# Mutating a minibinder against integration host factor subunit alpha

The target is bacterial integration host factor subunit alpha.

Target sequence: MPTEIRGPRPTLVTLTKARLVDGLRETTGLPQQDATSLIEGLLESMKEALEAGEMVKISGFGNFVVRTKHARRGRNPHSGEAMTLPGRRVLTFKPSRLLRDSLQKPEPS

Starting binder: QHIEFPPFGNPKSAKAVPGSSISLEELLLREAERRRLSRRYKERIRRLMRSQEYRSMVMAYFILLFARENQ

Predicted complex (target, then binder):
């Protein structure tokens, strides 16, 4: 039974895999086990895409951006010798204004 | 505010493809195809993935999951 009617903006109370699965089931009618498997596969595919350097976009929420941080100088912690630290890929998420507004007033249920 | 994750993957073998992107819809439809779901279910998946709210929930959950795995 619904206890409250809210507007169309996202709610950031507690995001769980079960909430994603429920949303999928409500629209598709898939059994829970099949919907769970799809969500798990989706999450793995997102990881694979980001590891391959692709950007995964969500308009209206924010963007995942993969940036390459260049090699830089450092020192070997064991020897103290100067060394080049290898470059790395860093995942950054830039939330939209709608999400930031929600985060300023978190509403756990 | 930015969320930054620890480094991942092999930086020497990873090549950035500038401007390359993939949608959540395509990823989910690929998974549905692997599982041989009927055309009817795939059409319902397309309808769901037009929901900006649902896409946002998926991405928010992925951020939390990814951050937890790299702590």
């Amino acid at each position: 039974m619904p206890t409250e009617i809210r507007g169309p903006r996202p709610t950031l109370v507690t995001l769980t895999k079960a909430r994603l699965v429920d949303g999928l089931r409500e629209t598709t009618g898939l059994p829970q086990q099949d919907a769970t498997s799809l969500i798990e596969g989706l999450l793995e595919s997102m990881k694979e895409a980001l590891e391959a350097g692709e950007m995964v976009k969500i308009s209206g929420f924010g963007n995942f951006v993969v940036r390459t941080k260049h090699a830089r100088r450092g020192r070997n912690p064991h020897s103290g010798e100067a060394m080049t630290l290898p470059g790395r890929r860093v995942l950054t998420f830039k939330p939209s204004r709608l999400l930031r507004d929600s985060l300023q007033k978190p509403e756990p249920s | 505010q930015h969320i930054e994750f620890p480094p991942f993957g092999n930086p020497k073998s990873a090549k950035a493809v500038p401007g390359s992107s993939i949608s959540l819809e395509e990823l989910l439809l690929r998974e549905a195809e692997r599982r041989r779901l009927s055309r009817r279910y795939k059409e319902r998946i397309r309808r769901l993935m037009r929901s900006q709210e649902y896409r946002s929930m998926v991405m928010a959950y992925f951020i939390l999951l990814f951050a937890r795995e790299n702590q």

All structures and binding effects described here are computed predictions, with none measured at the bench.

## 1. L24K and R55M

With L24K and R55M, predicted affinity decreases sharply, so the starting design remains the current lead. Binder Leu24 sits against target Met46, Val56 and Ile58, while binder Arg55 only grazes Ile58 and Ser59. The variant cannot be placed reliably on the target. Burying lysine's charge in a hydrophobic patch is the likely problem, though neither mutation is tested alone.

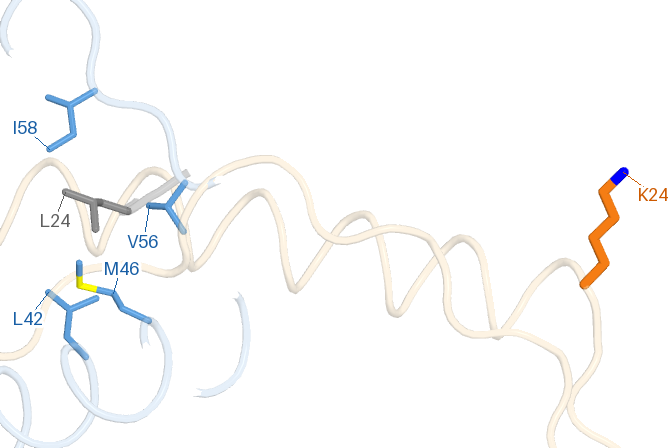
L24K overlaid on the earlier pose near target Met46, Val56 and Ile58, with the old side chain gray, the new one orange and target residues blue. In every panel, a dashed line is a polar contact in that particular model; the text follows the consensus of the predictions, so the two can differ.

## 2. R35Q and I45L

The variant carrying R35Q and I45L is predicted to bind more tightly and becomes the current lead. In the binder's first helix, Gln35 keeps arginine's hydrogen bond to the backbone of target Ser37 and adds one to its side chain. In the second helix, Leu45 settles against target Leu24, Thr28 and Leu38, which isoleucine hardly reaches. Either the added hydrogen bond or the closer fit could be responsible.

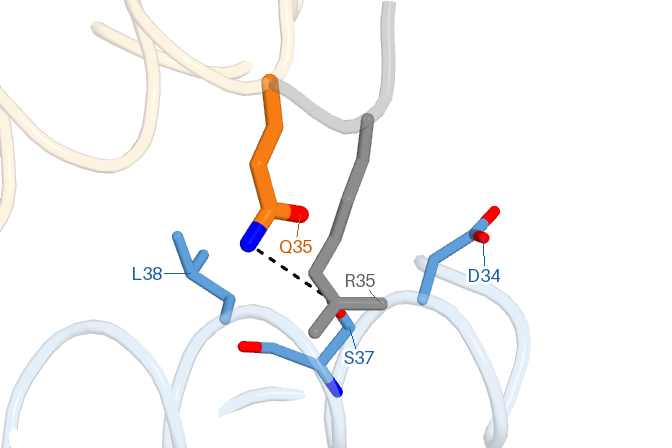
R35Q beside target Asp34, Ser37 and Leu38.

## 3. F8N and F66M

Together, F8N and F66M are disfavored by the calculation and are dropped. Binder loop residue Phe8 lies against target Val66 and Arg89 through Leu91, with a backbone hydrogen bond to Arg89. Asn8 finds no lasting partner, and binder Ile3 lets go of target Phe93. Binder Met66 keeps the contact with target Leu91 and adds Lys47. Both mutations remove an aromatic ring, and their effects cannot be separated here.

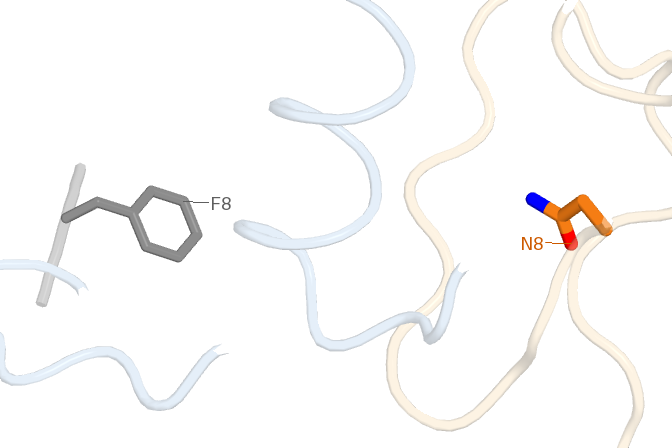
F8N, with the old binder overlaid on the new pose and no target residue close enough to draw.

## 4. Y54M and Y61V

Combining Y54M with Y61V is expected to give a weaker binder, so the current lead stands. In the binder's third helix, Met54 still touches target Leu20 and Gly23 but lacks tyrosine's hydrogen bond to the Leu20 backbone. The shorter Val61 loses target Leu15 and Leu20. Reduced coverage of these leucines is a plausible cost.

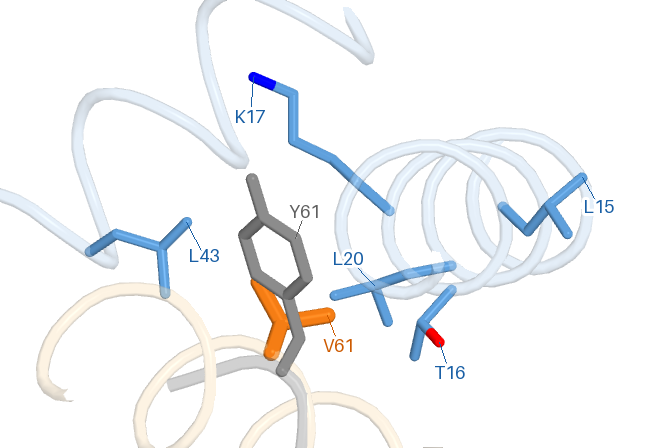
Y61V among target Leu15, Thr16, Lys17, Leu20 and Leu43.

## 5. M59Y and E69Y

The M59Y and E69Y variant underperforms in silico and is set aside. Binder Met59 nestles among target Ile58, Phe61, Phe64 and Phe93; tyrosine trades Phe93 for Met46, and the pose shifts. Replacing binder Glu69 also removes a salt bridge to target Lys47. Crowding at position 59, the lost charge pair, or both may contribute.

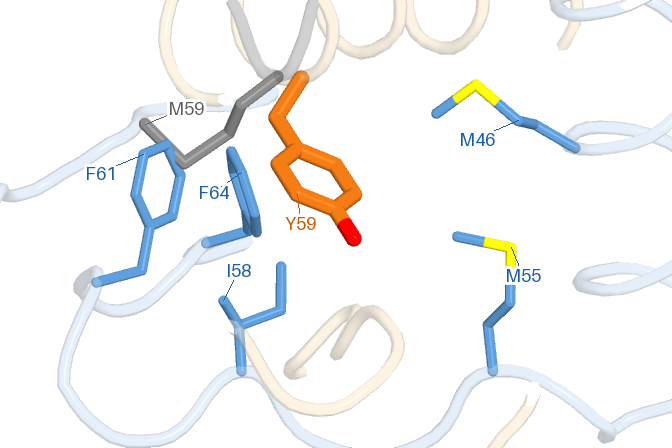
M59Y near target Met46, Ile58, Phe61 and Phe64, with the old binder overlaid on the new pose.

## 6. F5M and M57R

Predicted affinity hardly moves with F5M and M57R, and neither is kept. Binder Met5 loses phenylalanine's packing and backbone hydrogen bond with target Leu91, while Arg57 only skims the target Arg19 and Leu20 that methionine rests on. Binder Ile3 again releases target Phe93, suggesting that the binder's N-terminal contacts matter little.

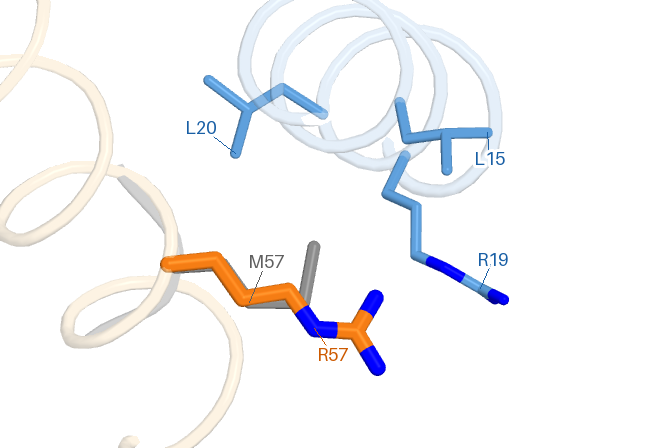
M57R beside target Leu15, Arg19 and Leu20.

## 7. L28M and F62Y

With L28M and F62Y, the design is predicted to bind more weakly, leaving the current lead in place. Binder Met28 meets target Leu38 and Leu42 just as leucine does. Binder Tyr62 keeps target Met46 and Leu50 but exchanges Lys47 and Phe64 for Leu43. These modest changes do not clearly explain the decline.

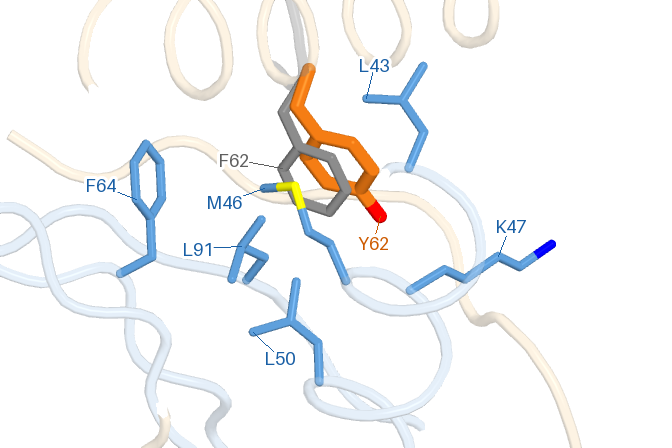
F62Y among target Leu43, Met46, Lys47, Leu50 and Phe64.

## 8. A14K and L45I

Predicted affinity decreases with A14K and L45I, so both are discarded. Binder position 14 remains at the fringe of the interface. Restoring isoleucine at 45 loosens the fit against target Leu24, Thr28 and Leu38, and binder Gln35 loses its bond to the target Ser37 side chain. Read with variant 2, this suggests that leucine, which branches farther from the backbone, suits this patch better.

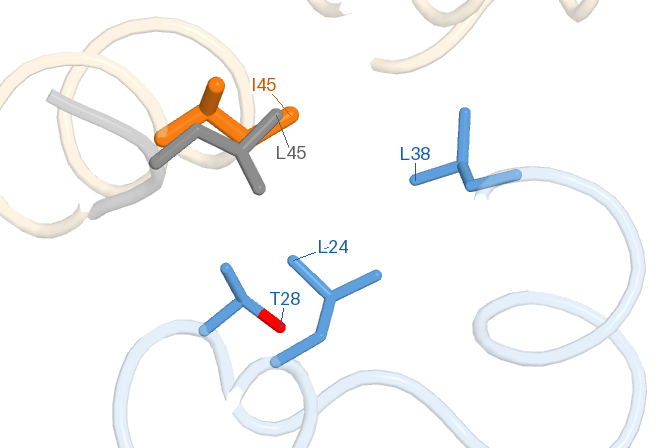
L45I facing target Leu24, Thr28 and Leu38.

## 9. A14P and Y54F

The calculation rates A14P with Y54F about level with the current lead, which is retained. Binder Pro14 merely brushes target Ala52. Phe54 keeps a ring against target Leu20 but loses the hydrogen bond and the Gly23 contact, hinting that the tyrosine hydroxyl is dispensable.

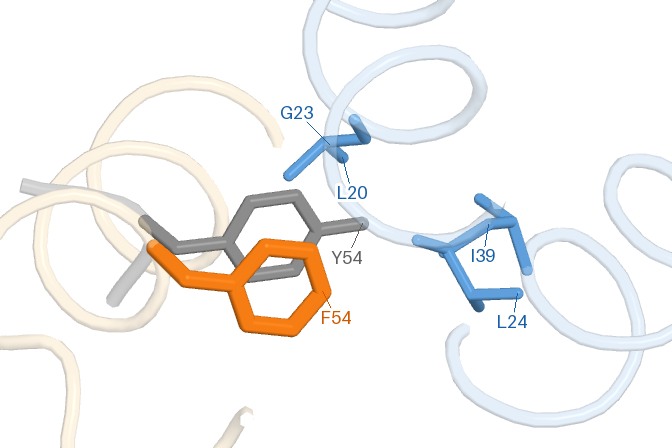
Y54F near target Leu20, Gly23, Leu24 and Ile39.

## 10. F8N and M59G

Pairing F8N with M59G outperforms the current lead in silico, and both mutations are carried forward. Binder Asn8 again has no stable contact, and Gly59 scarcely reaches target Ile58, Phe61 and Phe64. However, binder Ile63 now meets target Phe61 and Phe93, and binder Leu64 reaches target Leu15.

Removing methionine's bulk may let the third helix seat more closely. Since F8N also appears in the disfavored variant 3, M59G is the likelier contributor, but it is not isolated.

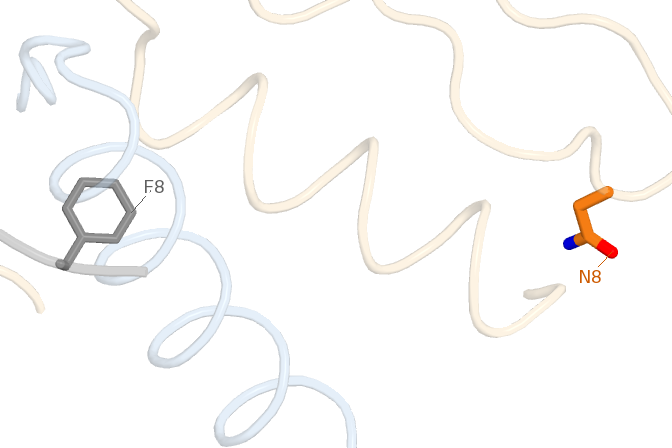
F8N, with the old binder laid onto the new pose and no target residue within drawing range.

## 11. A16K and Y61L

A16K and Y61L leave predicted affinity about the same and are not adopted. Binder Lys16 loses alanine's faint contact with target Glu54. Binder Leu61 swaps target Leu15 for Val13 while holding Thr16, Lys17, Leu20 and Leu43. Unlike valine it still reaches Leu20, so reach may matter more here than aromaticity.

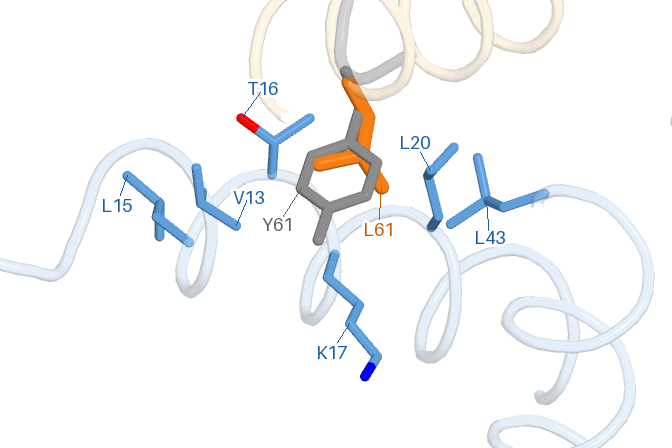
Y61L among target Val13, Leu15, Thr16, Lys17, Leu20 and Leu43.

## 12. V58L and F62Y

The V58L and F62Y variant is expected to bind about as well as the current lead, which stays. Binder Leu58 extends beyond target Met46 to Leu20 and Leu42, and binder Tyr62 hydrogen bonds to the backbone of target Lys47. Tyrosine thus seems tolerable in this setting, although the added contacts bring no clear gain.

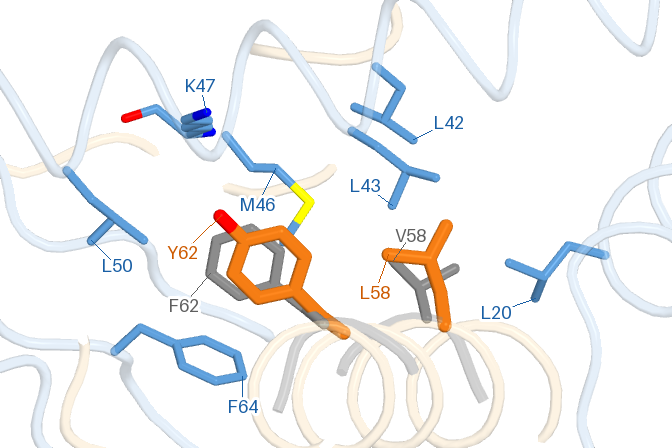
F62Y and V58L near target Leu20, Leu42, Met46, Lys47 and Phe64.

## 13. Y54F and M57L

Y54F plus M57L makes little difference in silico, and neither is retained. Binder Phe54 gives up the hydrogen bond to target Leu20 but gains contact with target Leu24. Binder Leu57 sits more loosely than methionine against target Leu15, Arg19 and Leu20. As in variant 6, close packing at 57 appears optional.

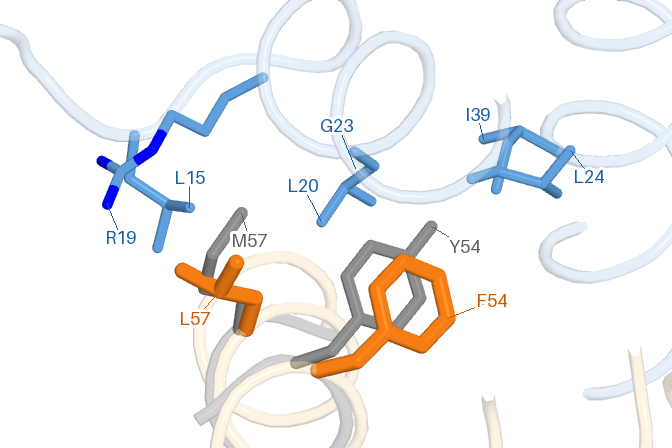
Y54F and M57L beside target Leu15, Arg19, Leu20, Gly23 and Leu24.

## 14. Q52I and S56L

The calculation neither favors nor disfavors Q52I with S56L, so the current lead is unchanged. Binder Ile52 still touches target Gly60 but loses glutamine's hydrogen bond there, along with the Leu98 contact. Binder Leu56 lies against target Phe61, as serine does. Extra hydrophobicity here seems to offer no net benefit.

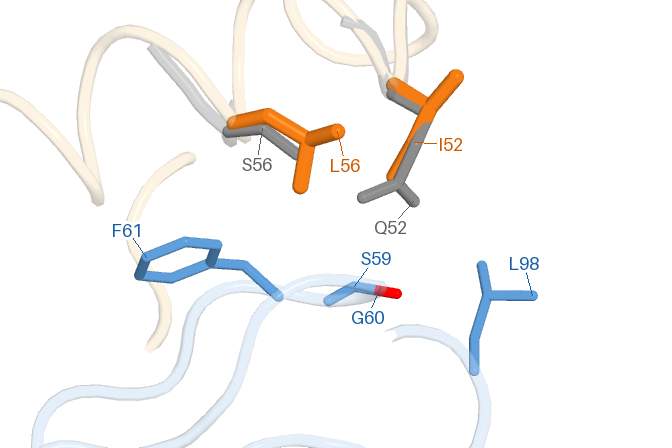
Q52I and S56L near target Ser59, Gly60, Phe61 and Leu98.

## 15. V17T and A60I

Predicted affinity holds steady with V17T and A60I, and both are left behind. Binder Thr17 loses a marginal contact with target Glu54. The larger Ile60 presses against target Leu15 and Phe61, but binder Leu64 comes off Leu15, so one contact may simply replace another.

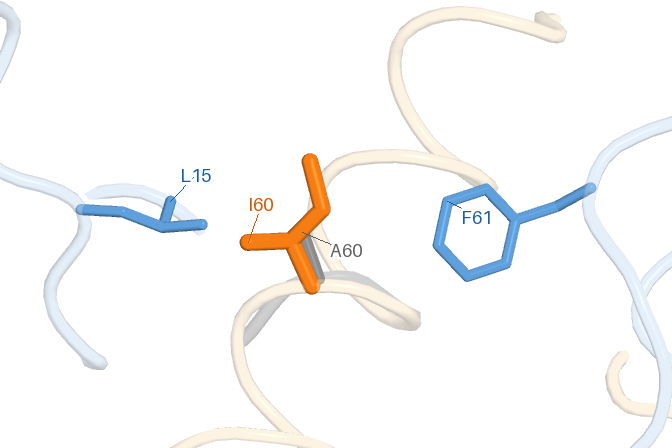
A60I beside target Leu15 and Phe61.

## 16. Y61W and E69Q

With Y61W and E69Q, computed binding is essentially unchanged, and the current lead remains. Binder Trp61 gains target Val13 and Ile39 while losing Leu15, and Gln69 forfeits the salt bridge to target Lys47. The bridge may be minor, or the larger ring may offset its loss.

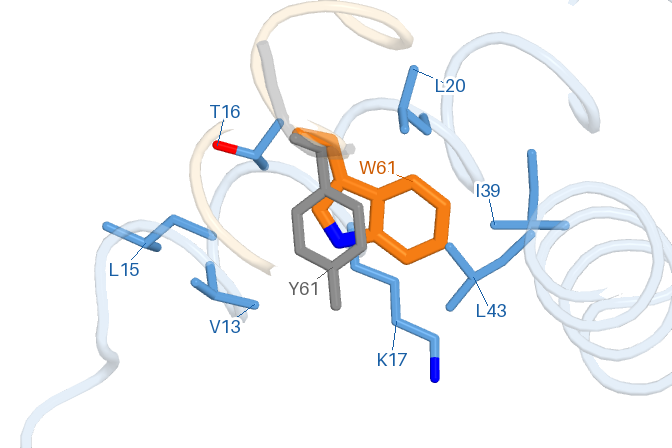
Y61W among target Val13, Leu15, Lys17, Leu20, Ile39 and Leu43.

## The final design and what the target wants

The best design is variant 10, which carries F8N, R35Q, I45L and M59G and is predicted to bind far more tightly than the start.

Final binder: QHIEFPPNGNPKSAKAVPGSSISLEELLLREAERQRLSRRYKERLRRLMRSQEYRSMVGAYFILLFARENQ

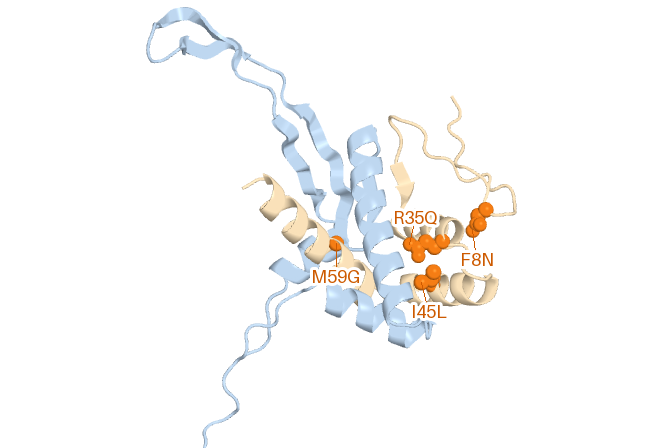
The final complex, with the target pale blue, the binder pale orange and side chains that differ from the start as orange spheres.

The predictions favor a largely hydrophobic interface carried by the binder's three helices. Binder Leu24, Leu27 and Leu28 cover the surface around target Leu42 and Met46, while Leu45 fits against target Leu24, Thr28 and Leu38. Binder Phe62 and Ile63 meet the patch around target Phe64. A ring at binder position 54, a long or aromatic hydrophobic side chain at 61 and minimal bulk at 59 also appear suitable.

Polar contacts complete the modelled interface: backbone pairing with target Met55 and Lys57, binder Gln35 with target Ser37, and binder Glu69 with target Lys47. The binder's N-terminal loop contacts appear expendable.

The calculations argue against lysine at binder position 24 most strongly, and also against isoleucine at 45, tyrosine at 59 and valine at 61. Because the mutations come in pairs, each of these preferences is an inference.